# Recognition of YhcF by a nanobody

The nanobody in this study covered a largely helical surface of YhcF, an uncharacterized helix-turn-helix transcriptional regulator from Bacillus subtilis. Leucine, isoleucine and aromatic side chains lay among charged groups there, beside a loop near the amino terminus.

Target sequence: MDNQFQSSKPIYLQIADQIFYRLVRKELLPGDKLPSVREMAIQTKVNPNTIQRTYSEMERLGIVETRRGQGTFIAEKAEIVDELKDKLTREVLEGFVKQMKELGLTKEEMLEGIKTFTEGG

Starting nanobody: QWQLVESGGGLVQAGGSLRLSCTASGRSIRFTSMGWYRQTAGNEREWVAYIYYLGATEYADSVKGRFTISRDNAKNTVYLQMNSLKPEDTAVYYCAALPFGATALDGEDRVKSWGQGTPVTVSS

Co-folded model of the target and the binder:
């Protein structure tokens, strides 16, 4: 599988975004250990300094914490993850509504469409 | 949903400095990349600077070295320090909130919220 990065966006941001999506999807949980800087650099084929920057900036945001001699872990503080999930969920809903309006759907048609689709799934 | 309020604009002589502020309400900027755009009469809005939610910054070539964007998440505020101002910097400056994952290259069409604008006039 290709580890594809967009050329238009700093790589350290893209790595952080991937980790953030995994957190929101519950593929990573509070307290989970992230790969070491070296391991992540090998896995992503990215310069270790870039990985170090990613982890440092995520720590500054409170998403991860470094435990001396043990590595980097997802922070135990669930409210930060909940805030991120709420933001991403709202952006998905706003994008959906925008796209459906571009197709000419009314609010009622959007709600009915979601209901029908989720009942089929 | 977002309310973005710009302040700090005004009249300044060429070579002077101004500091613009953009305070958000309704939502936290912690995970939101923020930007500044500007617009002169009869022209499309022009990108000026972005600050990503992780702290990286990018600038339009026309302002590099003169303008500095920064953020204070605790105050829910983004700043634009404008130094060495030129008459061509005269514009209405708009604060912008970007969707998660957006970059400077995604253009203004991806902007989720705009402020009301704060006018800046740089006199000769």
């Amino acid at each position: 599988m290709d580890n594809q990065f967009q050329s238009s966006k700093p790589i350290y941001l893209q790595i952080a975004d991937q980790i953030f999506y995994r957190l929101v999807r519950k593929e990573l949980l509070p307290g989970d250990k992230l790969p070491s800087v070296r391991e992540m650099a090998i896995q992503t084929k990215v310069n270790p300094n870039t990985i170090q920057r990613t982890y440092s900036e995520m720590e500054r945001l409170g998403i991860v914490e470094t435990r001396r001699g043990q590595g980097t872990f997802i922070a135990e503080k669930a409210e930060i993850v909940d805030e991120l999930k709420d933001k991403l969920t709202r952006e998905v809903l706003e994008g959906f509504v925008k796209q459906m309006k571009e197709l000419g759907l009314t609010k009622e048609e959007m709600l009915e469409g979601i209901k029908t689709f989720t009942e089929g799934g | 949903q977002w309310q973005l309020v710009e302040s700090g604009g005004g009249l300044v002589q060429a070579g002077g400095s101004l500091r613009l502020s953009c305070t958000a309400s309704g939502r936290s900027i912690r995970f939101t990349s923020m930007g500044w755009y500007r617009q002169t009469a009869g022209n499309e809005r022009e990108w000026v600077a972005y600050i990503y939610y992780l702290g990286a910054t990018e600038y339009a070539d026309s302002v590099k070295g003169r303008f500095t964007i920064s953020r204070d998440n605790a105050k829910n505020t983004v700043y634009l320090q404008m130094n060495s101002l030129k008459p061509e910097d005269t514009a209405v400056y708009y604060c912008a909130a970007l969707p998660f994952g957006a970059t400077a290259l995604d253009g203004e069409d991806r902007v989720k919220s705009w402020g009301q604008g704060t006018p800046v006039t740089v006199s000769s």

All structures and outcomes described here came from computation, and no affinity was measured. Residues are numbered sequentially along each chain, without an antibody numbering scheme.

All three binding loops of the nanobody took part at the start. In CDR1, Phe31 lay against a patch including target Ile80 and Leu84. In CDR2, Tyr53 hydrogen-bonded to target Asp17, and in CDR3, Phe100 rested against target Asp17, Phe20, Tyr21 and Leu88. Every edit was made in the nanobody, and each variant was compared with the best design so far, called the reference.

## 1. Arg30 to Ile, Leu98 to Tyr, Thr103 to Ser

These edits were predicted to stabilize the complex greatly, and the variant became the reference. Arg30 had formed a salt bridge with target Glu83, whereas Ile30 met target Leu61 and Ile80, suitable partners for a hydrocarbon side chain. Position 98 still only grazed target Lys87 and Glu91, and position 103 stayed against target Lys9. The gain could not be assigned to any one edit.

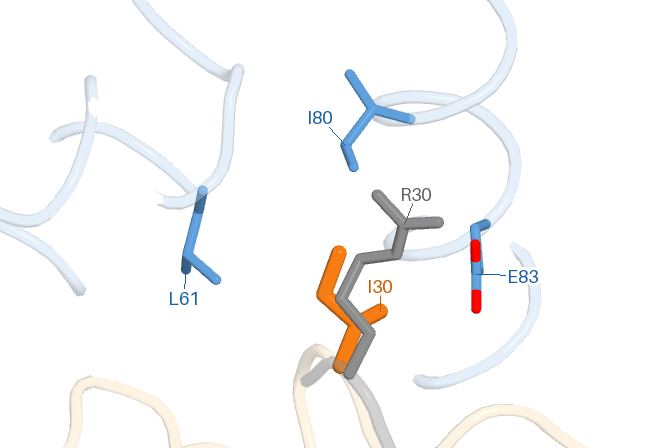
Arg30 to Ile, with the old side chain gray, the new one orange, and target Leu61, Ile80 and Glu83 blue. These views use one predicted model apiece and draw its polar contacts as dashes; the discussion ignores those that don't recur across predictions.

## 2. Leu105 to Gln, Lys112 to Arg

Predicted stability was essentially unchanged, so the reference stood. Gln105 lay against target Ser8, as leucine had. Lys112 had scarcely reached the target, while Arg112 formed a salt bridge with target Glu94 and a hydrogen bond to the backbone of target Glu91. Losses elsewhere, including the hydrogen bond from binder Ser28 to target Glu83, may have offset these additions.

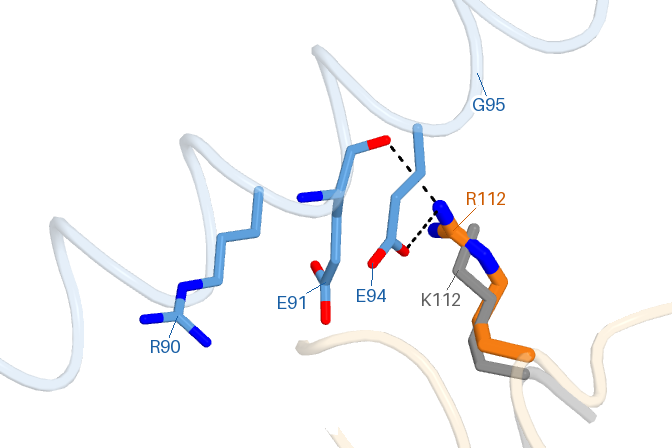
Lys112 to Arg, with target Arg90, Glu91 and Glu94.

## 3. Phe31 to Ile, Thr32 to Asp, Gly55 to Ile

This combination was predicted to destabilize the complex and was dropped. Ile31 lacked the phenyl ring's contact with target Phe20. Asp32 exchanged a hydrogen bond to target Lys87 for a salt bridge, and Ile55 reached target Arg60, but binder Arg27 lost its salt bridge with target Glu94. The lost aromatic packing was one plausible cost.

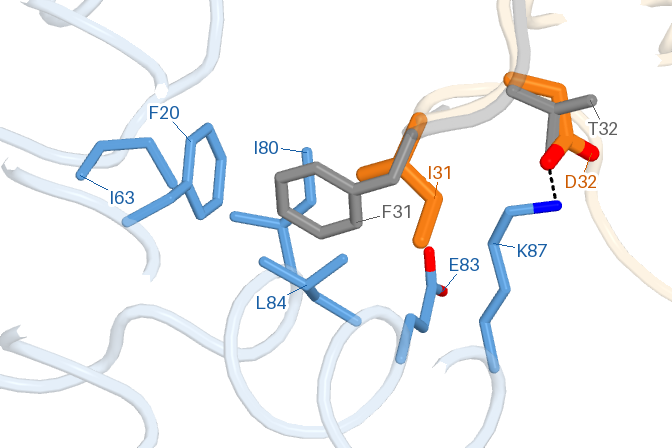
Phe31 to Ile and Thr32 to Asp, with target Phe20, Ile80, Leu84 and Lys87.

## 4. Leu105 to Ala, Lys112 to Thr

The pair was predicted to stabilize the complex and was carried into the reference. Ala105 only brushed target Ser8, where leucine had packed. Thr112 had no persistent partner, whereas lysine had skimmed target Glu91 and Glu94. With nothing added, the contacts did not explain the improvement.

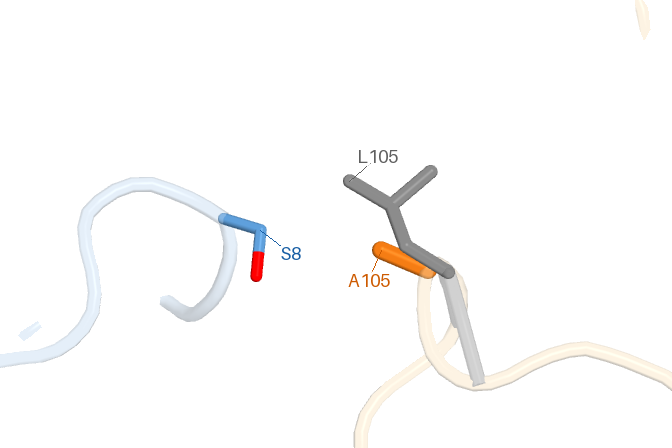
Leu105 to Ala, with target Ser8.

## 5. Ala56 to Gly

A slight destabilization was predicted, and alanine was retained. Its packing against target Tyr12 gave way to a hydrogen bond from the glycine backbone to the same residue. Removing the methyl group may have cost a little nonpolar contact and made CDR2 more flexible.

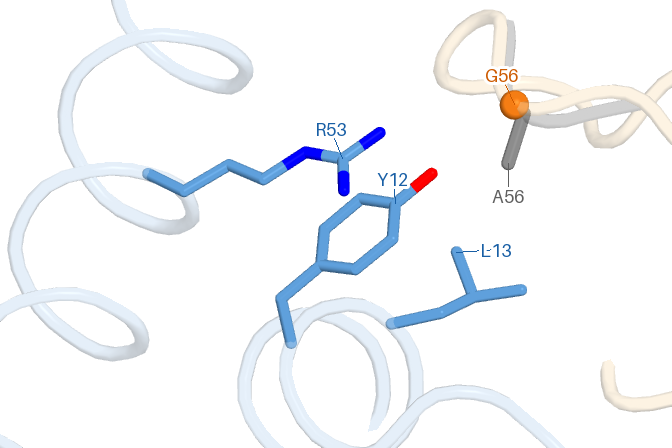
Ala56 to Gly, with target Tyr12, Leu13 and Arg53.

## 6. Tyr98 to Phe, Pro99 to Leu, Ser103 to Asp

The variant was predicted to destabilize the complex and was set aside. Phe98 remained marginal to the interface, and Leu99 kept proline's contact with target Glu91. Asp103 added hydrogen bonds to target Ser8 and the backbone of target Lys9. The cost was not evident in these contacts, but might have involved the lost tyrosine hydroxyl or proline's restraint on the loop.

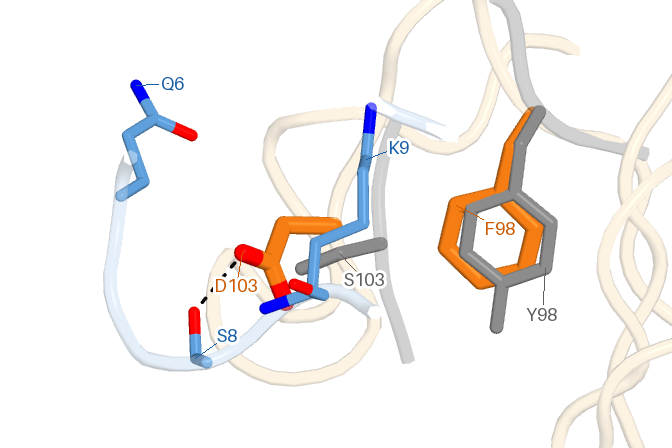
Ser103 to Asp and Tyr98 to Phe, with target Gln6, Ser8 and Lys9.

## 7. Tyr98 to Leu, Ser103 to Thr, Thr112 to Ser

Together these were predicted to destabilize the complex severely, and none was kept. The edited residues changed their own contacts little. Elsewhere, binder Tyr52 parted from target Lys9 and Pro10, and binder Pro99 from target Glu91. The edits at 98 and 103 reversed part of variant 1, suggesting that one or both positions mattered indirectly, perhaps through loop shape.

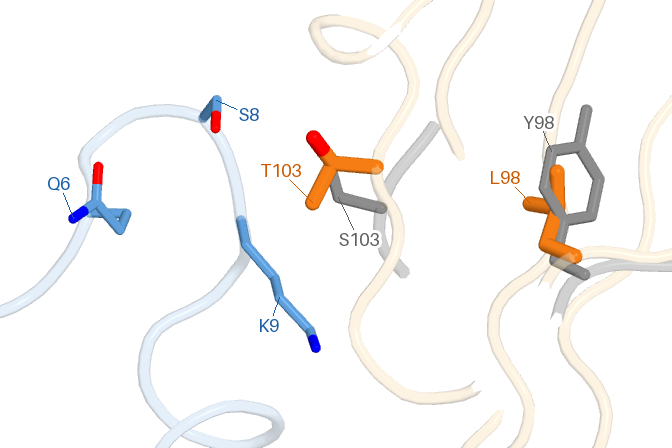
Ser103 to Thr and Tyr98 to Leu, with target Gln6, Ser8 and Lys9.

## 8. Ile30 to Tyr

In the prediction this edit probably destabilized the complex, so isoleucine stayed. Both side chains lay against target Leu61 and Ile80. The bulkier ring may have disturbed its neighbours, since binder Arg27 lost its salt bridge with target Glu94 and binder Leu54 lost contact with target Leu61.

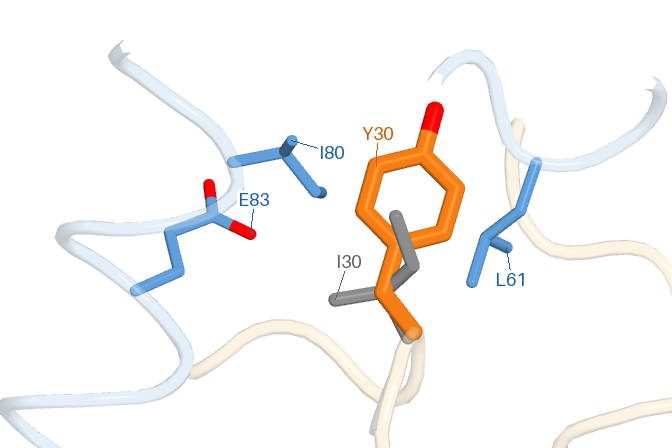
Ile30 to Tyr, with target Leu61, Ile80 and Glu83.

## 9. Arg27 to Asp, Ser28 to His, Ile30 to Arg

The complex was predicted to be about as stable as before, and the reference was kept. Asp27 replaced a like-charge approach to target Arg90 with a salt bridge, but gave up the bridge to target Glu94. His28 packed against target Glu83, and Arg30 paired with that glutamate while leaving target Ile80. In this setting, isoleucine at 30 appeared dispensable.

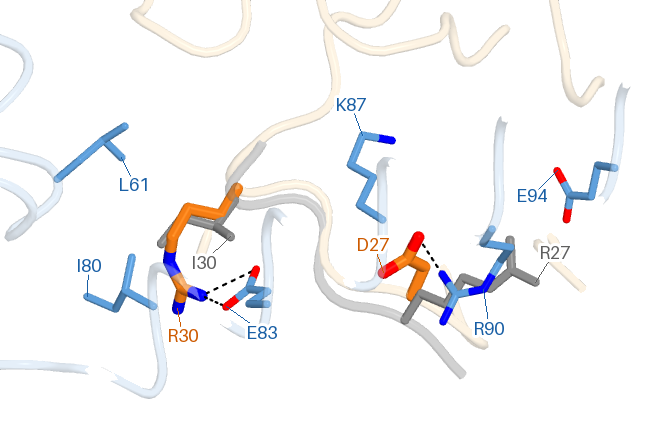
Ile30 to Arg and Arg27 to Asp, with target Leu61, Glu83, Arg90 and Glu94.

## 10. Arg27 to Pro, Thr32 to Glu, Phe100 to His

A large destabilization was predicted, and the variant was discarded. Pro27 kept none of arginine's contacts. Glu32 formed a salt bridge with target Lys87 but approached the like charge of target Glu91. His100 hydrogen-bonded to target Asp17 while losing target Phe20, Tyr21 and Leu84. A smaller, polar ring plausibly suited this nonpolar patch poorly, although all three edits could have contributed.

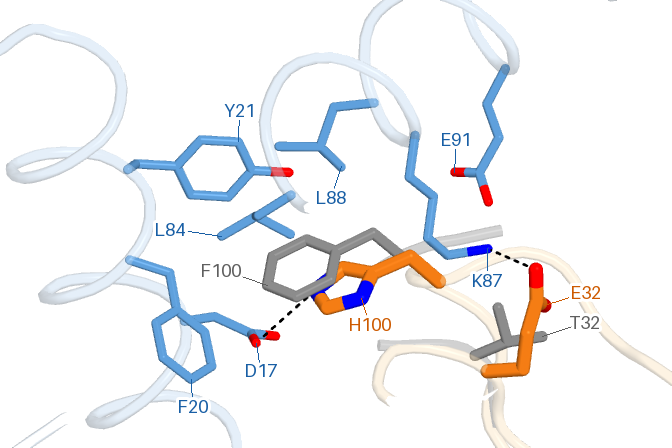
Phe100 to His and Thr32 to Glu, with target Asp17, Phe20, Lys87 and Glu91.

## 11. Tyr98 to Leu, Pro99 to Asn, Ser103 to Asp

These edits were predicted to destabilize the complex and were not adopted. Contacts at 98 and 99 were unchanged. Where serine had rested against target Lys9, Asp103 hydrogen-bonded along target Ser7, Ser8 and Lys9. As in variant 6, extra bonds to this loop did not rescue a design lacking Tyr98 and Pro99.

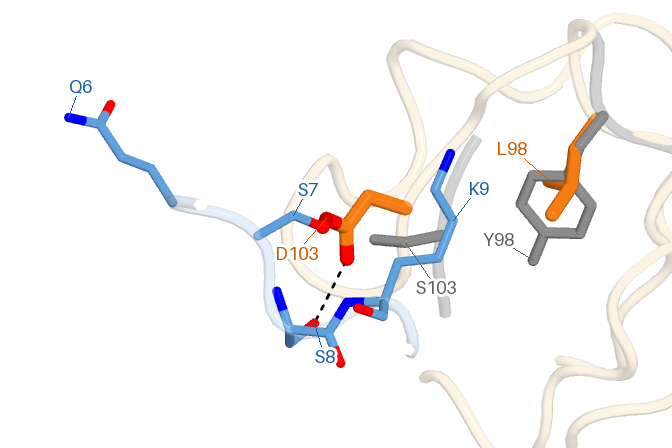
Ser103 to Asp and Tyr98 to Leu, with target Ser7, Ser8 and Lys9.

## 12. Tyr98 to Leu, Pro99 to Arg

The pair was predicted to destabilize the complex greatly, leaving the reference in place. Leu98, like tyrosine, skimmed target Lys87 and Glu91. Arg99 hardly reached target Glu91, against which proline had packed, and binder Tyr52 again separated from target Lys9 and Pro10. Such changes suggested a shift in how the loops were presented.

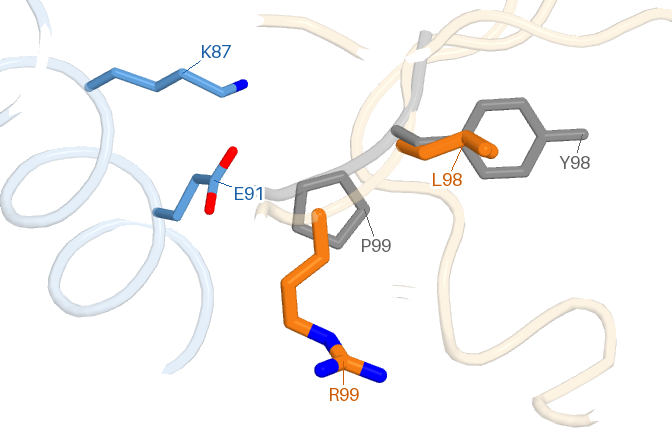
Tyr98 to Leu and Pro99 to Arg, with target Lys87 and Glu91.

## 13. Phe100 to Trp

This edit made no appreciable difference to predicted stability, and phenylalanine remained. Tryptophan lost contact with target Tyr21 but preserved packing against target Asp17, Phe20, Leu84 and Leu88, and its backbone still hydrogen-bonded to target Glu91. The site seemed to accept a larger aromatic ring without rewarding it.

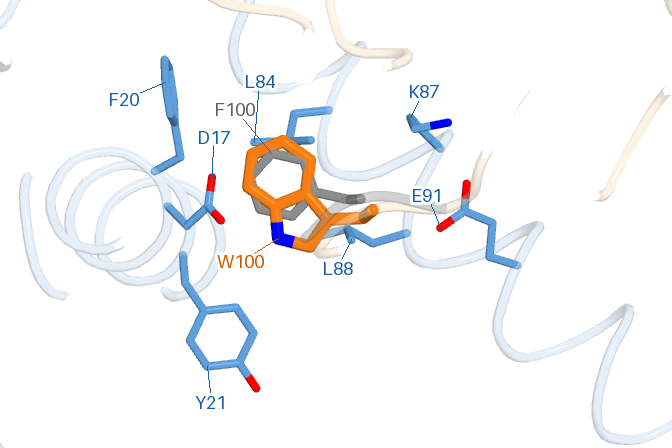
Phe100 to Trp, with target Asp17, Phe20, Tyr21, Leu84 and Leu88.

## 14. Ser33 to Asp

Aspartate was predicted to stabilize the complex slightly and entered the reference. Neither side chain contacted the target consistently. The backbone of binder Ala102 gained a hydrogen bond to target Lys9, while binder Ala56 lost its packing against target Tyr12, so the benefit was presumably indirect.

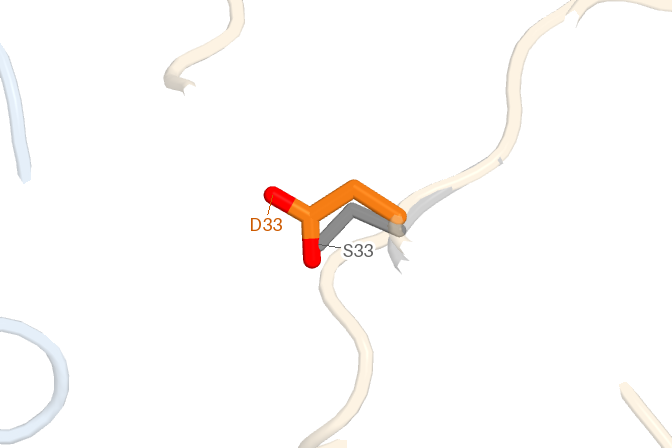
Ser33 to Asp, with no target residue near enough to be drawn.

## 15. Asp33 to Asn, Tyr98 to Phe, Ala105 to Glu

The combination was predicted to destabilize the complex and was not retained. Position 33 stayed clear of the target, position 98 stayed marginal, and Glu105 packed more closely against target Ser8. The hydrogen bond from binder Ala102 to target Lys9 disappeared, a possible contributor that could not be traced to a single edit.

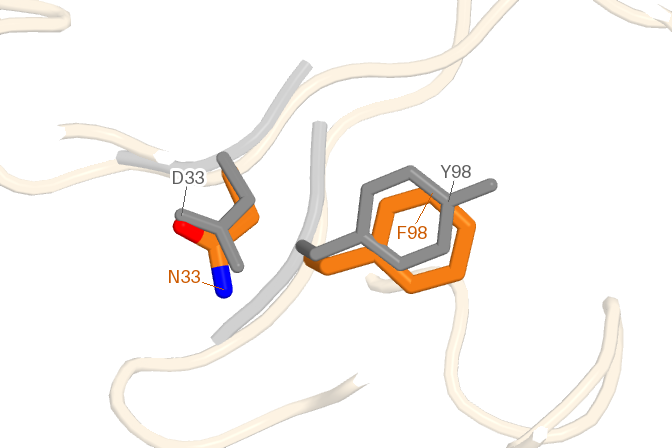
Tyr98 to Phe and Asp33 to Asn, with no target residue near enough to be drawn.

## The resulting design and the target's preferences

Variant 14 was the best overall. It carried Arg30 to Ile, Ser33 to Asp, Leu98 to Tyr, Thr103 to Ser, Leu105 to Ala and Lys112 to Thr. Together they were predicted to stabilize the complex greatly relative to the start, with moderate confidence in the modelled interface.

Final nanobody: QWQLVESGGGLVQAGGSLRLSCTASGRSIIFTDMGWYRQTAGNEREWVAYIYYLGATEYADSVKGRFTISRDNAKNTVYLQMNSLKPEDTAVYYCAAYPFGASAADGEDRVTSWGQGTPVTVSS

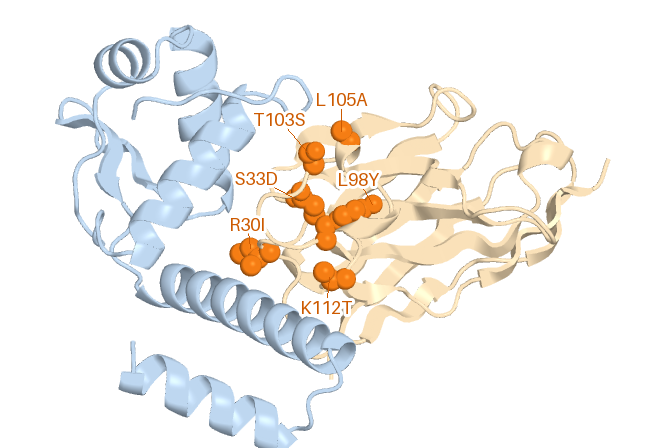
The final complex, with the target pale blue, the binder pale orange and side chains that differ from the start as orange spheres.

The predictions favored an aromatic centre, with binder Phe31, Tyr53 and Phe100 gathered around target Phe20; tryptophan also served at 100. Nonpolar Ile30 and Leu54 of the binder covered target Leu61, although arginine at 30 was tolerated alongside other CDR1 edits. Around this centre, binder Arg27 paired with target Glu94 and binder Thr32 hydrogen-bonded to target Lys87, while binder Tyr52 and the CDR3 backbone held target Lys9.

They also favored several binder residues with little direct contact: Tyr98 beside Pro99, the small pair Ala105 and Thr112, and, slightly, Asp33. Every variant that replaced Tyr98 or Pro99 fared worse, although neither was changed alone. The predictions argued mildly against glycine at 56, probably against tyrosine at 30, and plainly against the combinations containing Ile31 or His100. Extra salt bridges and hydrogen bonds at the rim were no reliable guide to predicted stability.